# Nanobody design review: DUF5753 domain-containing protein

The target is a DUF5753 domain-containing protein from Actinosynnema sp. ALI-1.44.

Target sequence: MVLRKRNPLHIHTLIDEAALRRIIGTRAVMVDQLDHLVEMAKMANVTIQVLPLDLCTPGPYSGTMILLSYPESDEPDSAYVESMAGGETIGDDAVVATLSNVWEDIAAAAPSPQKSIKAIKAIRGEHAGR

Starting nanobody: QVQLVESGGGSVQAGGSLRLSCAASGSTDNIAVSGWFRQAPGKEREGVAALLRNGGDTYYADSVKGRFTVSLDNAKNTVYLQMNSLKPEDTALYYCAAKVILGGKYLRPESYKYWGQGTQVTVSA

A model of the two together, with the target as the first chain:
Amino acid sequence: MVLRKRNPLHIHTLIDEAALRRIIGTRAVMVDQLDHLVEMAKMANVTIQVLPLDLCTPGPYSGTMILLSYPESDEPDSAYVESMAGGETIGDDAVVATLSNVWEDIAAAAPSPQKSIKAIKAIRGEHAGR
Amino acid sequence: QVQLVESGGGSVQAGGSLRLSCAASGSTDNIAVSGWFRQAPGKEREGVAALLRNGGDTYYADSVKGRFTVSLDNAKNTVYLQMNSLKPEDTALYYCAAKVILGGKYLRPESYKYWGQGTQVTVSA
């Protein structure tokens, strides 16, 4: 495959702090997963924000919310949401637009991406030290 | 949560240059994308340029490529639009805009949540 300038995928992820603290598997597994998040956040086309436990989120959902876009293409954006029934990818333009508008408000109130990475590292240290 | 104030508009003869400024205040650390838009009388608002705050990638409308440059001064929380080789068809009210969510279509006005009030640019023949 010949690589050339492309319209790469752009990803914005909102992660509930509870999801970073709940132990799935072992604390060592949690440490590895949090290290992976920190590595992903180094990519220019990836933004990660943590939603603190005291931040009110609209609606009945929690966990991870992701917006996926090809910004220079006519290809529609999509959204991924986690629910109690598992993850769901949403492609309906009207629904994605509604979610994106709500997510803008949540993301504006949440800690910056830089502060979010510091929070992830702090929680990682808590898992590692216990 | 984000306030944007444009400045630097004015009148200039064709072929001239102007630099627009957009000062941001409030929750500026959360801004992912900054954009410049324009609206001529009787026309819809159109995308001119956009800049990703992280990494510095830039996007331009075809009509301004090679003539306009968007840039950021992080220390001043100010985004600039350098407009060179101006033409009468560049005459418009210029707006800066910002969005917190990375993604969407960066030259589409409906992708942006925060807007300035605009600064007039007039280019005479």

All structures and binding changes described here are computational predictions, unconfirmed by measurement.

## 1. Ile101Ala and Lys113Gly

With Ile101Ala and Lys113Gly in CDR3, the variant is predicted to bind much more weakly than the starting design, which remains the incumbent. Binder Ile101 nestles among target His12, Leu67, Trp103, Glu104 and Ala107, while Lys113 forms a salt bridge with target Asp105. The variant has no reliable pose. Shortening these side chains probably sacrifices both packing and charge pairing, in unknown proportions.

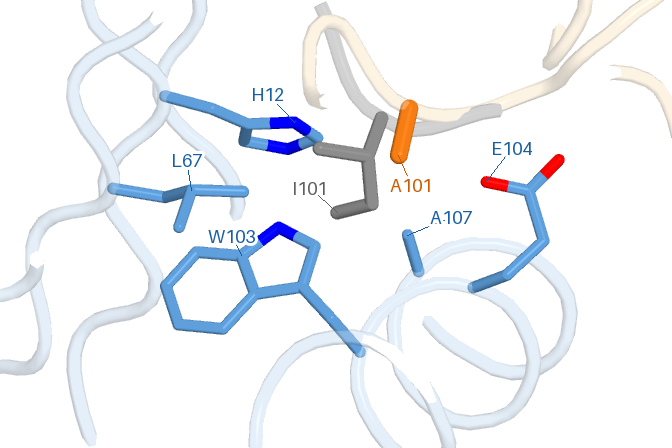
Ile101Ala, with the old side chain gray, the new one orange, and target His12, Leu67, Trp103, Glu104 and Ala107 blue. Each close-up shows one of several predicted models, with close polar atoms joined by dashes; the text follows the consensus of the predictions, so the two can differ.

## 2. Leu102Gly and Tyr106Lys

Leu102Gly and Tyr106Lys, also in CDR3, give much weaker predicted binding. In the incumbent, Leu102 lies against target His12, Asn45, Val46 and Thr47, and Tyr106 hydrogen-bonds to target His10 and touches Pro71. The variant cannot be placed with confidence. Glycine offers no side chain and lysine no flat ring, so either could be responsible.

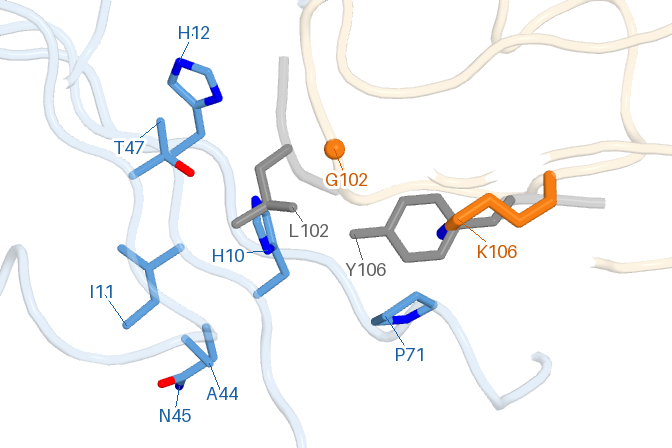
Leu102Gly and Tyr106Lys beside target His10, His12, Asn45, Thr47 and Pro71.

## 3. Gly104Arg

Gly104Arg in CDR3 is predicted to bind more weakly. The glycine's backbone hydrogen bond to target Ser69 gives way to arginine contacts with target Tyr70 and Pro71, without a salt bridge. Among other shifts, binder Ile101 loses target Ala107. In this setting, the arginine may disturb the loop for little return.

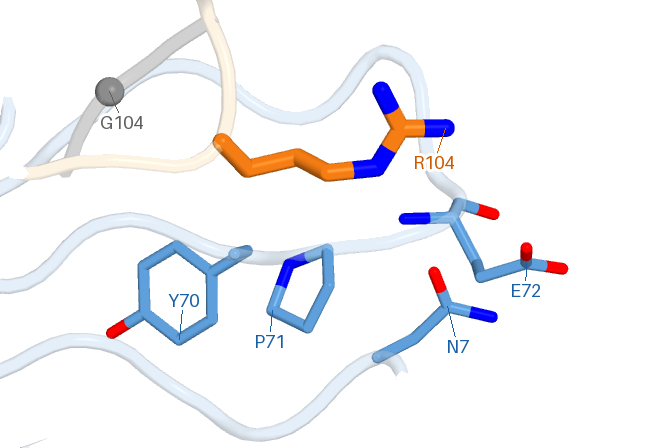
Gly104Arg near target Tyr70, Pro71 and Glu72, with the old binder laid onto the new pose.

## 4. Val100Glu and Arg108Leu

Combining Val100Glu and Arg108Leu in CDR3 yields a variant predicted to bind far more weakly. Binder Val100 rests on target Ala107 and Ala108, and Arg108 pairs with target Asp74. No dependable pose emerges afterward. Plausible costs are an acid placed near target Glu104 and a leucine that cannot form the salt bridge.

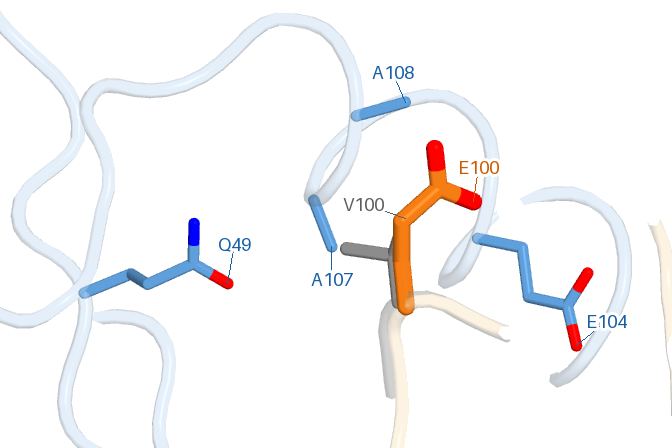
Val100Glu beside target Gln49, Glu104, Ala107 and Ala108.

## 5. Tyr59His

The CDR2 change Tyr59His weakens predicted binding. Histidine keeps the tyrosine's contact with target Glu72 and adds a hydrogen bond to it, while binder Gln1 loses target Ala108. These contacts do not clearly explain the result.

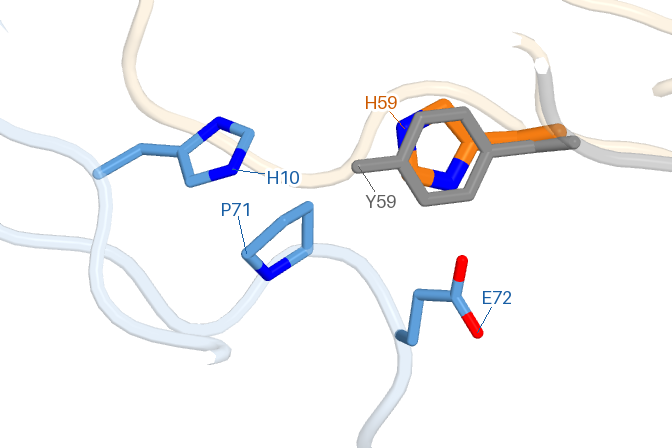
Tyr59His with target His10, Pro71 and Glu72.

## 6. Ile101Met

Ile101Met in CDR3 is predicted to bind more tightly and becomes the incumbent. Methionine touches the same target residues as isoleucine (His12, Leu67, Trp103, Glu104 and Ala107) and keeps the backbone hydrogen bond to Glu104. Its longer, unbranched chain may fit this largely nonpolar pocket more comfortably. The gain comes even though binder Lys99 loses its salt bridge to target Glu104.

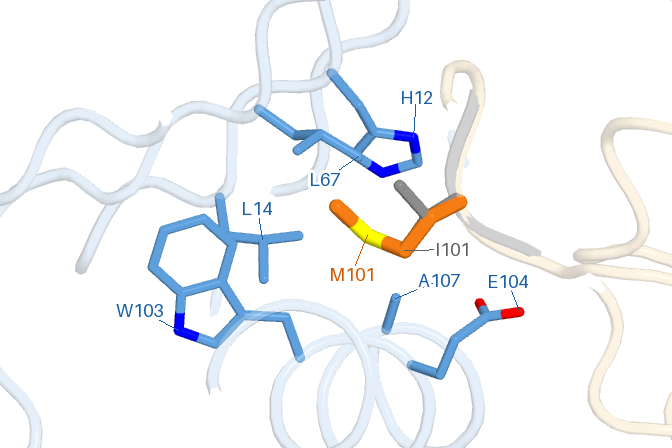
Ile101Met among target His12, Leu14, Leu67, Trp103, Glu104 and Ala107.

## 7. Leu102Tyr and Tyr114Trp

With Leu102Tyr and Tyr114Trp in CDR3, the nanobody is predicted to bind much more weakly. Tyr102 keeps the backbone bond to target His12, but of leucine's packing partners only Thr47 remains. Binder Tyr106 also loses target His10, while Trp114 settles against target Ala108. The ring at 102 may fit poorly and displace its neighbor, though the tryptophan could share the blame.

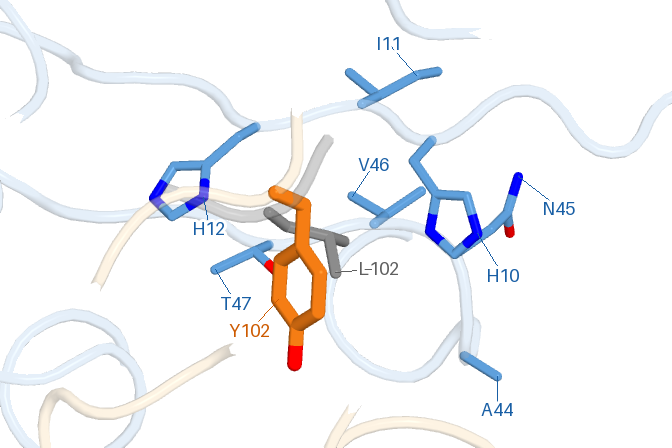
Leu102Tyr beside target His10, His12, Asn45, Val46 and Thr47.

## 8. Asn54Lys and Lys113Arg

Asn54Lys in CDR2 and Lys113Arg in CDR3 together give tighter predicted binding, and both are carried forward. Where Asn54 only grazes the target, Lys54 hydrogen-bonds to the backbone of target Ala41, Met43 and Val46 and leans on Ala44. Exposed carbonyls at a helix end generally suit a positive amine. Binder Arg113 keeps the salt bridge to target Asp105 and adds a bond to the backbone of target Asn101. Either change could supply the gain.

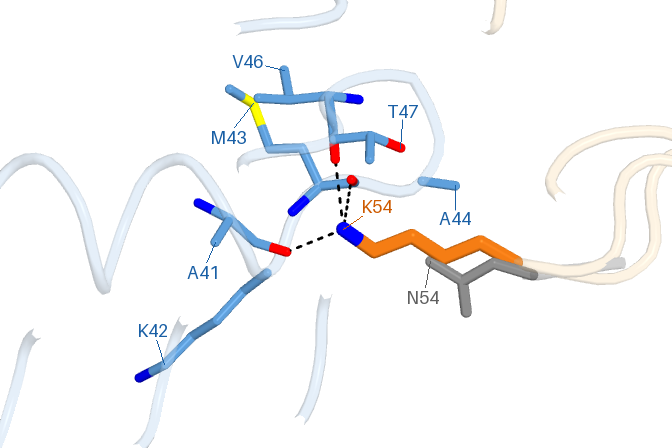
Asn54Lys with target Ala41, Met43, Ala44 and Val46.

## 9. Gly104Arg and Ser111Asp

The CDR3 pair Gly104Arg and Ser111Asp is predicted to bind more tightly, making it the new incumbent. Gly104 here offers only a backbone bond to target Asp77. Arg104 forms salt bridges with target Asp77 and Asp93, lies along Leu67, Ala97 and Ser100, and bonds through its backbone to Ser69. Binder position 111 makes no lasting target contact before or after.

Unlike in variant 3, the arginine finds acidic partners, which may explain the different outcome. Whether Asp111 or the previously adopted changes enable this is unresolved.

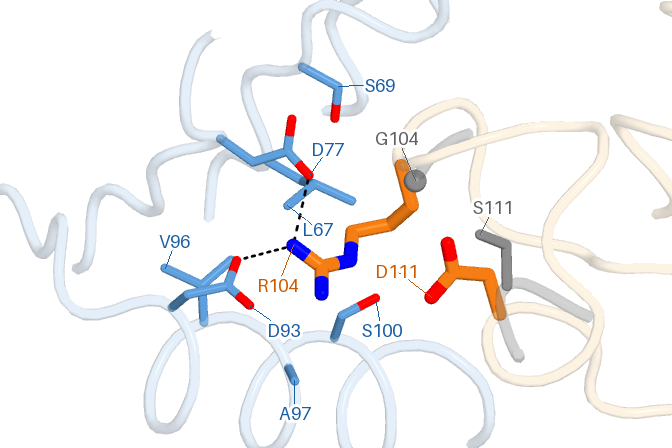
Gly104Arg and Ser111Asp with target Leu67, Ser69, Asp77, Asp93, Ala97 and Ser100.

## 10. Leu52Lys and Tyr106Arg

Leu52Lys in CDR2 with Tyr106Arg in CDR3 is predicted to bind far more weakly. Position 52 only brushes target His10 either way. Arg106 retains target Pro71 but gives up the tyrosine's packing and hydrogen bond with His10, and binder Leu102 loses its backbone bond to target His12. Removing the ring may loosen the loop, though the lysine's effect is not separated.

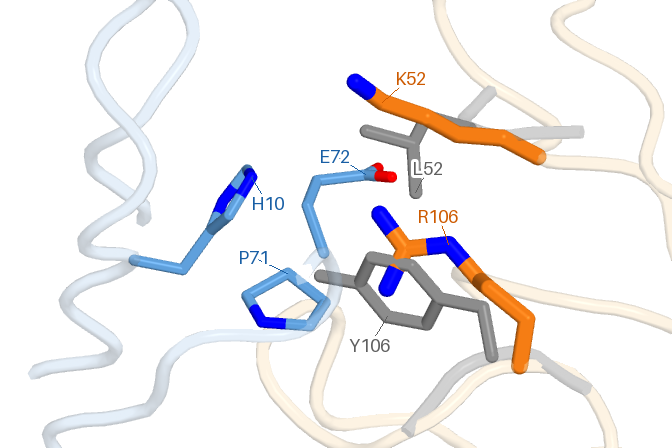
Tyr106Arg and Leu52Lys near target His10, Pro71 and Glu72.

## 11. Leu52Ile and Gly55Thr

After Leu52Ile and Gly55Thr in CDR2, predicted binding is weaker. Ile52 stays at the fringe of target His10, and Thr55 makes fuller contact with target Ala44 than glycine does. The contacts leave the loss unexplained; branching close to the backbone might strain the loop.

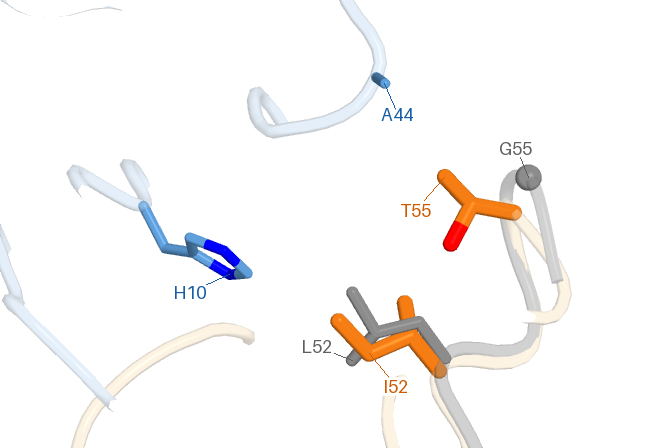
Gly55Thr and Leu52Ile with target His10 and Ala44.

## 12. Tyr59Val and Tyr114Phe

A variant carrying Tyr59Val in CDR2 and Tyr114Phe in CDR3 is predicted to bind much more weakly. Valine still touches target Glu72, and Phe114 loses only a glancing contact with target Ala108. Such small differences do not account for so large a drop. One or both tyrosines may support the binder's own shape.

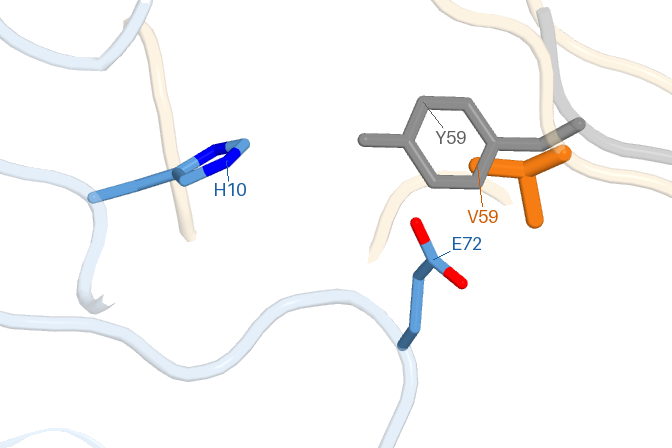
Tyr59Val beside target His10 and Glu72.

## 13. Tyr59Trp and Tyr114Asp

Tyr59Trp and Tyr114Asp sharply weaken predicted binding. Trp59 adds contact with target His10 and a hydrogen bond to Glu72, while Asp114 has no stable target partner. Binder Met101 trades target Ala107 for Ser100, and Arg104 loses target Ala97. An aspartate near the target's acidic helix could be unfavorable, but neither change is tested alone.

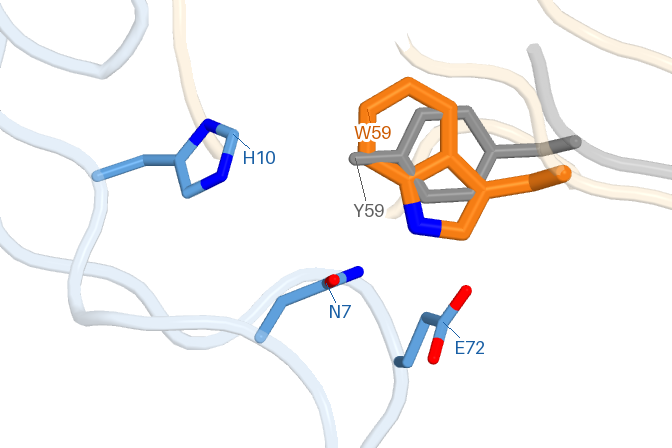
Tyr59Trp with target Asn7, His10 and Glu72.

## 14. Asp29Lys

Asp29Lys in CDR1 is predicted to bind about as tightly as the incumbent and is not adopted. Both side chains merely skim target Ser112 and Pro113, although binder Asn30 loses its bond to the Ser112 backbone. Charge seems to matter little at this edge.

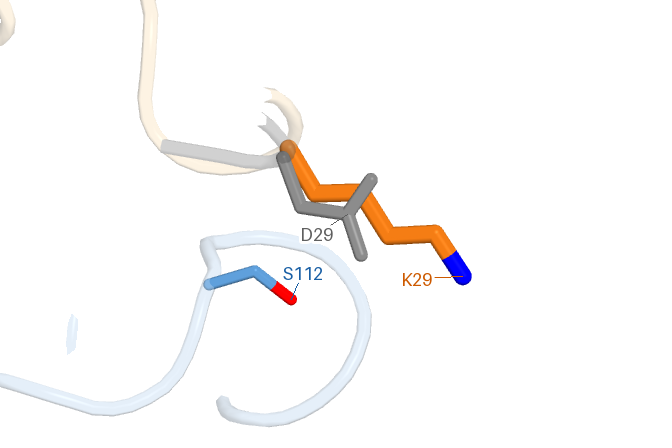
Asp29Lys near target Ser112.

## 15. Tyr106Phe and Arg113Lys

With Tyr106Phe and Arg113Lys in CDR3, the design is predicted to bind more weakly. Phenylalanine preserves packing against target His10 and Pro71 but lacks the hydroxyl that bonds to His10. Lys113 keeps the arginine's contacts and adds a bond to target Asn101, while binder Lys105 loses its salt bridge to target Asp77. The missing hydroxyl is a plausible cause, though the reversal at 113 may also count.

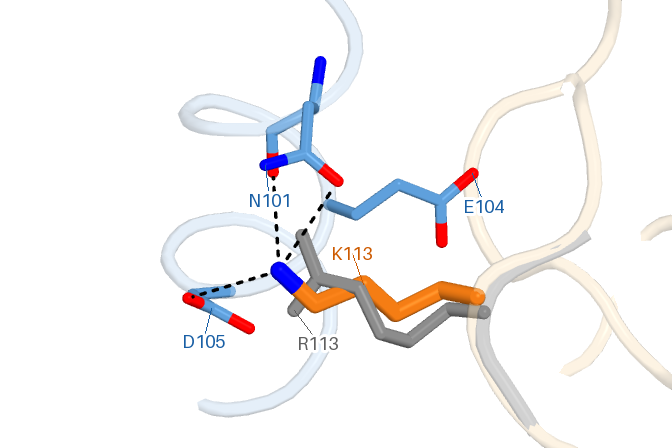
Arg113Lys beside target Asn101, Glu104 and Asp105.

## 16. Gly103Arg

Gly103Arg in CDR3 lowers predicted binding strength. Glycine scarcely meets target Leu67 and Ser69, whereas arginine forms salt bridges with target Asp77 and Glu104. The pose shifts, however: binder Val100 loses its bond to target Glu104 and contact with Ala107, and binder Tyr59 leaves target Glu72. Making room for the arginine appears to cost more than its charge earns.

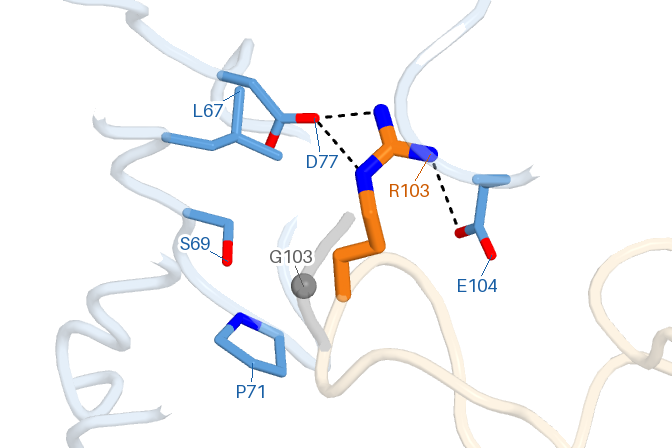
Gly103Arg among target Leu67, Ser69, Asp77 and Glu104.

## 17. Asp29Arg and Leu102Tyr

Pairing Asp29Arg in CDR1 with Leu102Tyr in CDR3 gives a variant predicted to bind much more weakly. Arg29 remains peripheral. Tyr102 loses leucine's contacts with target Asn45 and Val46, and binder Tyr106 parts from target His10. The same losses occur in variant 7, which casts suspicion on Tyr102 without isolating it.

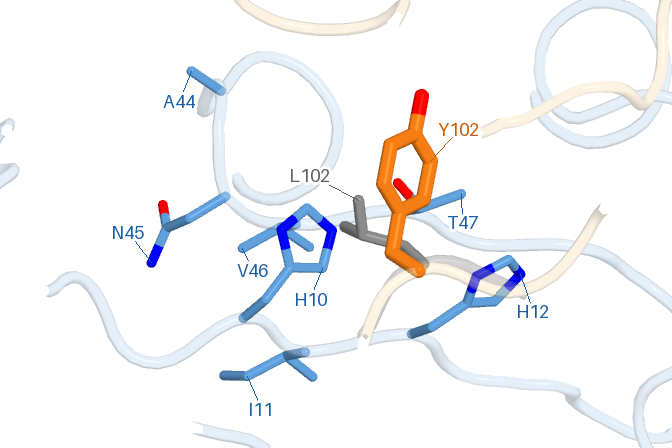
Leu102Tyr with target His10, His12, Asn45, Val46 and Thr47.

## 18. Arg104Gly and Tyr106His

Arg104Gly and Tyr106His in CDR3 make predicted binding far weaker, so the incumbent stands. Glycine gives up the salt bridges to target Asp77 and Asp93, leaving a backbone bond to Asp77. His106 touches target Pro71 but no longer holds His10. Both losses probably contribute.

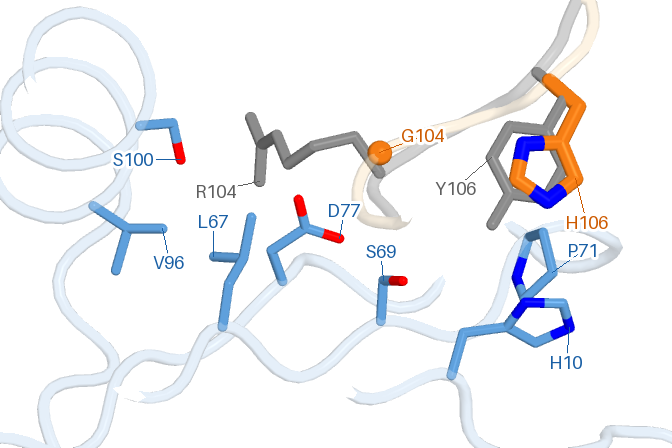
Arg104Gly and Tyr106His near target His10, Leu67, Ser69, Pro71 and Asp77.

## Final design and target preferences

The best design is variant 9, which carries Asn54Lys, Ile101Met, Gly104Arg, Ser111Asp and Lys113Arg. It is predicted to bind much more tightly than the start, with a confidently modelled interface.

Final nanobody: QVQLVESGGGSVQAGGSLRLSCAASGSTDNIAVSGWFRQAPGKEREGVAALLRKGGDTYYADSVKGRFTVSLDNAKNTVYLQMNSLKPEDTALYYCAAKVMLGRKYLRPEDYRYWGQGTQVTVSA

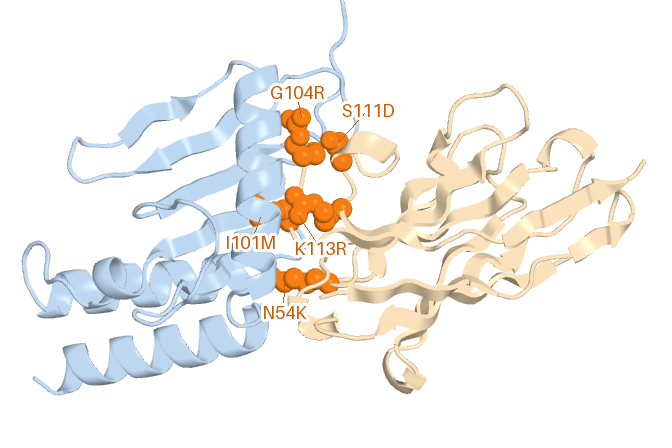
The final complex, with the target pale blue, the binder pale orange and the side chains that differ from the start as orange spheres.

The predictions favor a CDR3 with a nonpolar center. Methionine at 101, the only change that helps when made alone, suits the pocket around target Leu67 and Trp103. Beside it, Val100 covers target Ala107 and Ala108, Leu102 lies across target His12 and Thr47, and Gly103 appears to preserve the pose. At 106, only tyrosine among the residues tried both packs against target His10 and hydrogen-bonds to it.

Around this center, the predictions favor positive side chains with specific target partners: Lys54 at the backbone near Ala41, Arg104 at Asp77 and Asp93, Lys105 at Asp77, and Arg113 at Asp105. Support for 54, 104 and 113 comes from paired changes, and Arg104 depends on its setting. Binder Lys105 is never varied, nor is Asn30, which bonds to the target backbone around Ala107 to Ser112.

The predictions disfavor arginine at binder position 103 and histidine in place of Tyr59. On the less certain evidence of pairs, they also disfavor shortening 101 or 102, tyrosine at 102, an acid at 100, and replacing Tyr106, Arg108 or Tyr114. A new hydrogen bond or salt bridge is not enough to tighten predicted binding, especially when it displaces the central CDR3 packing.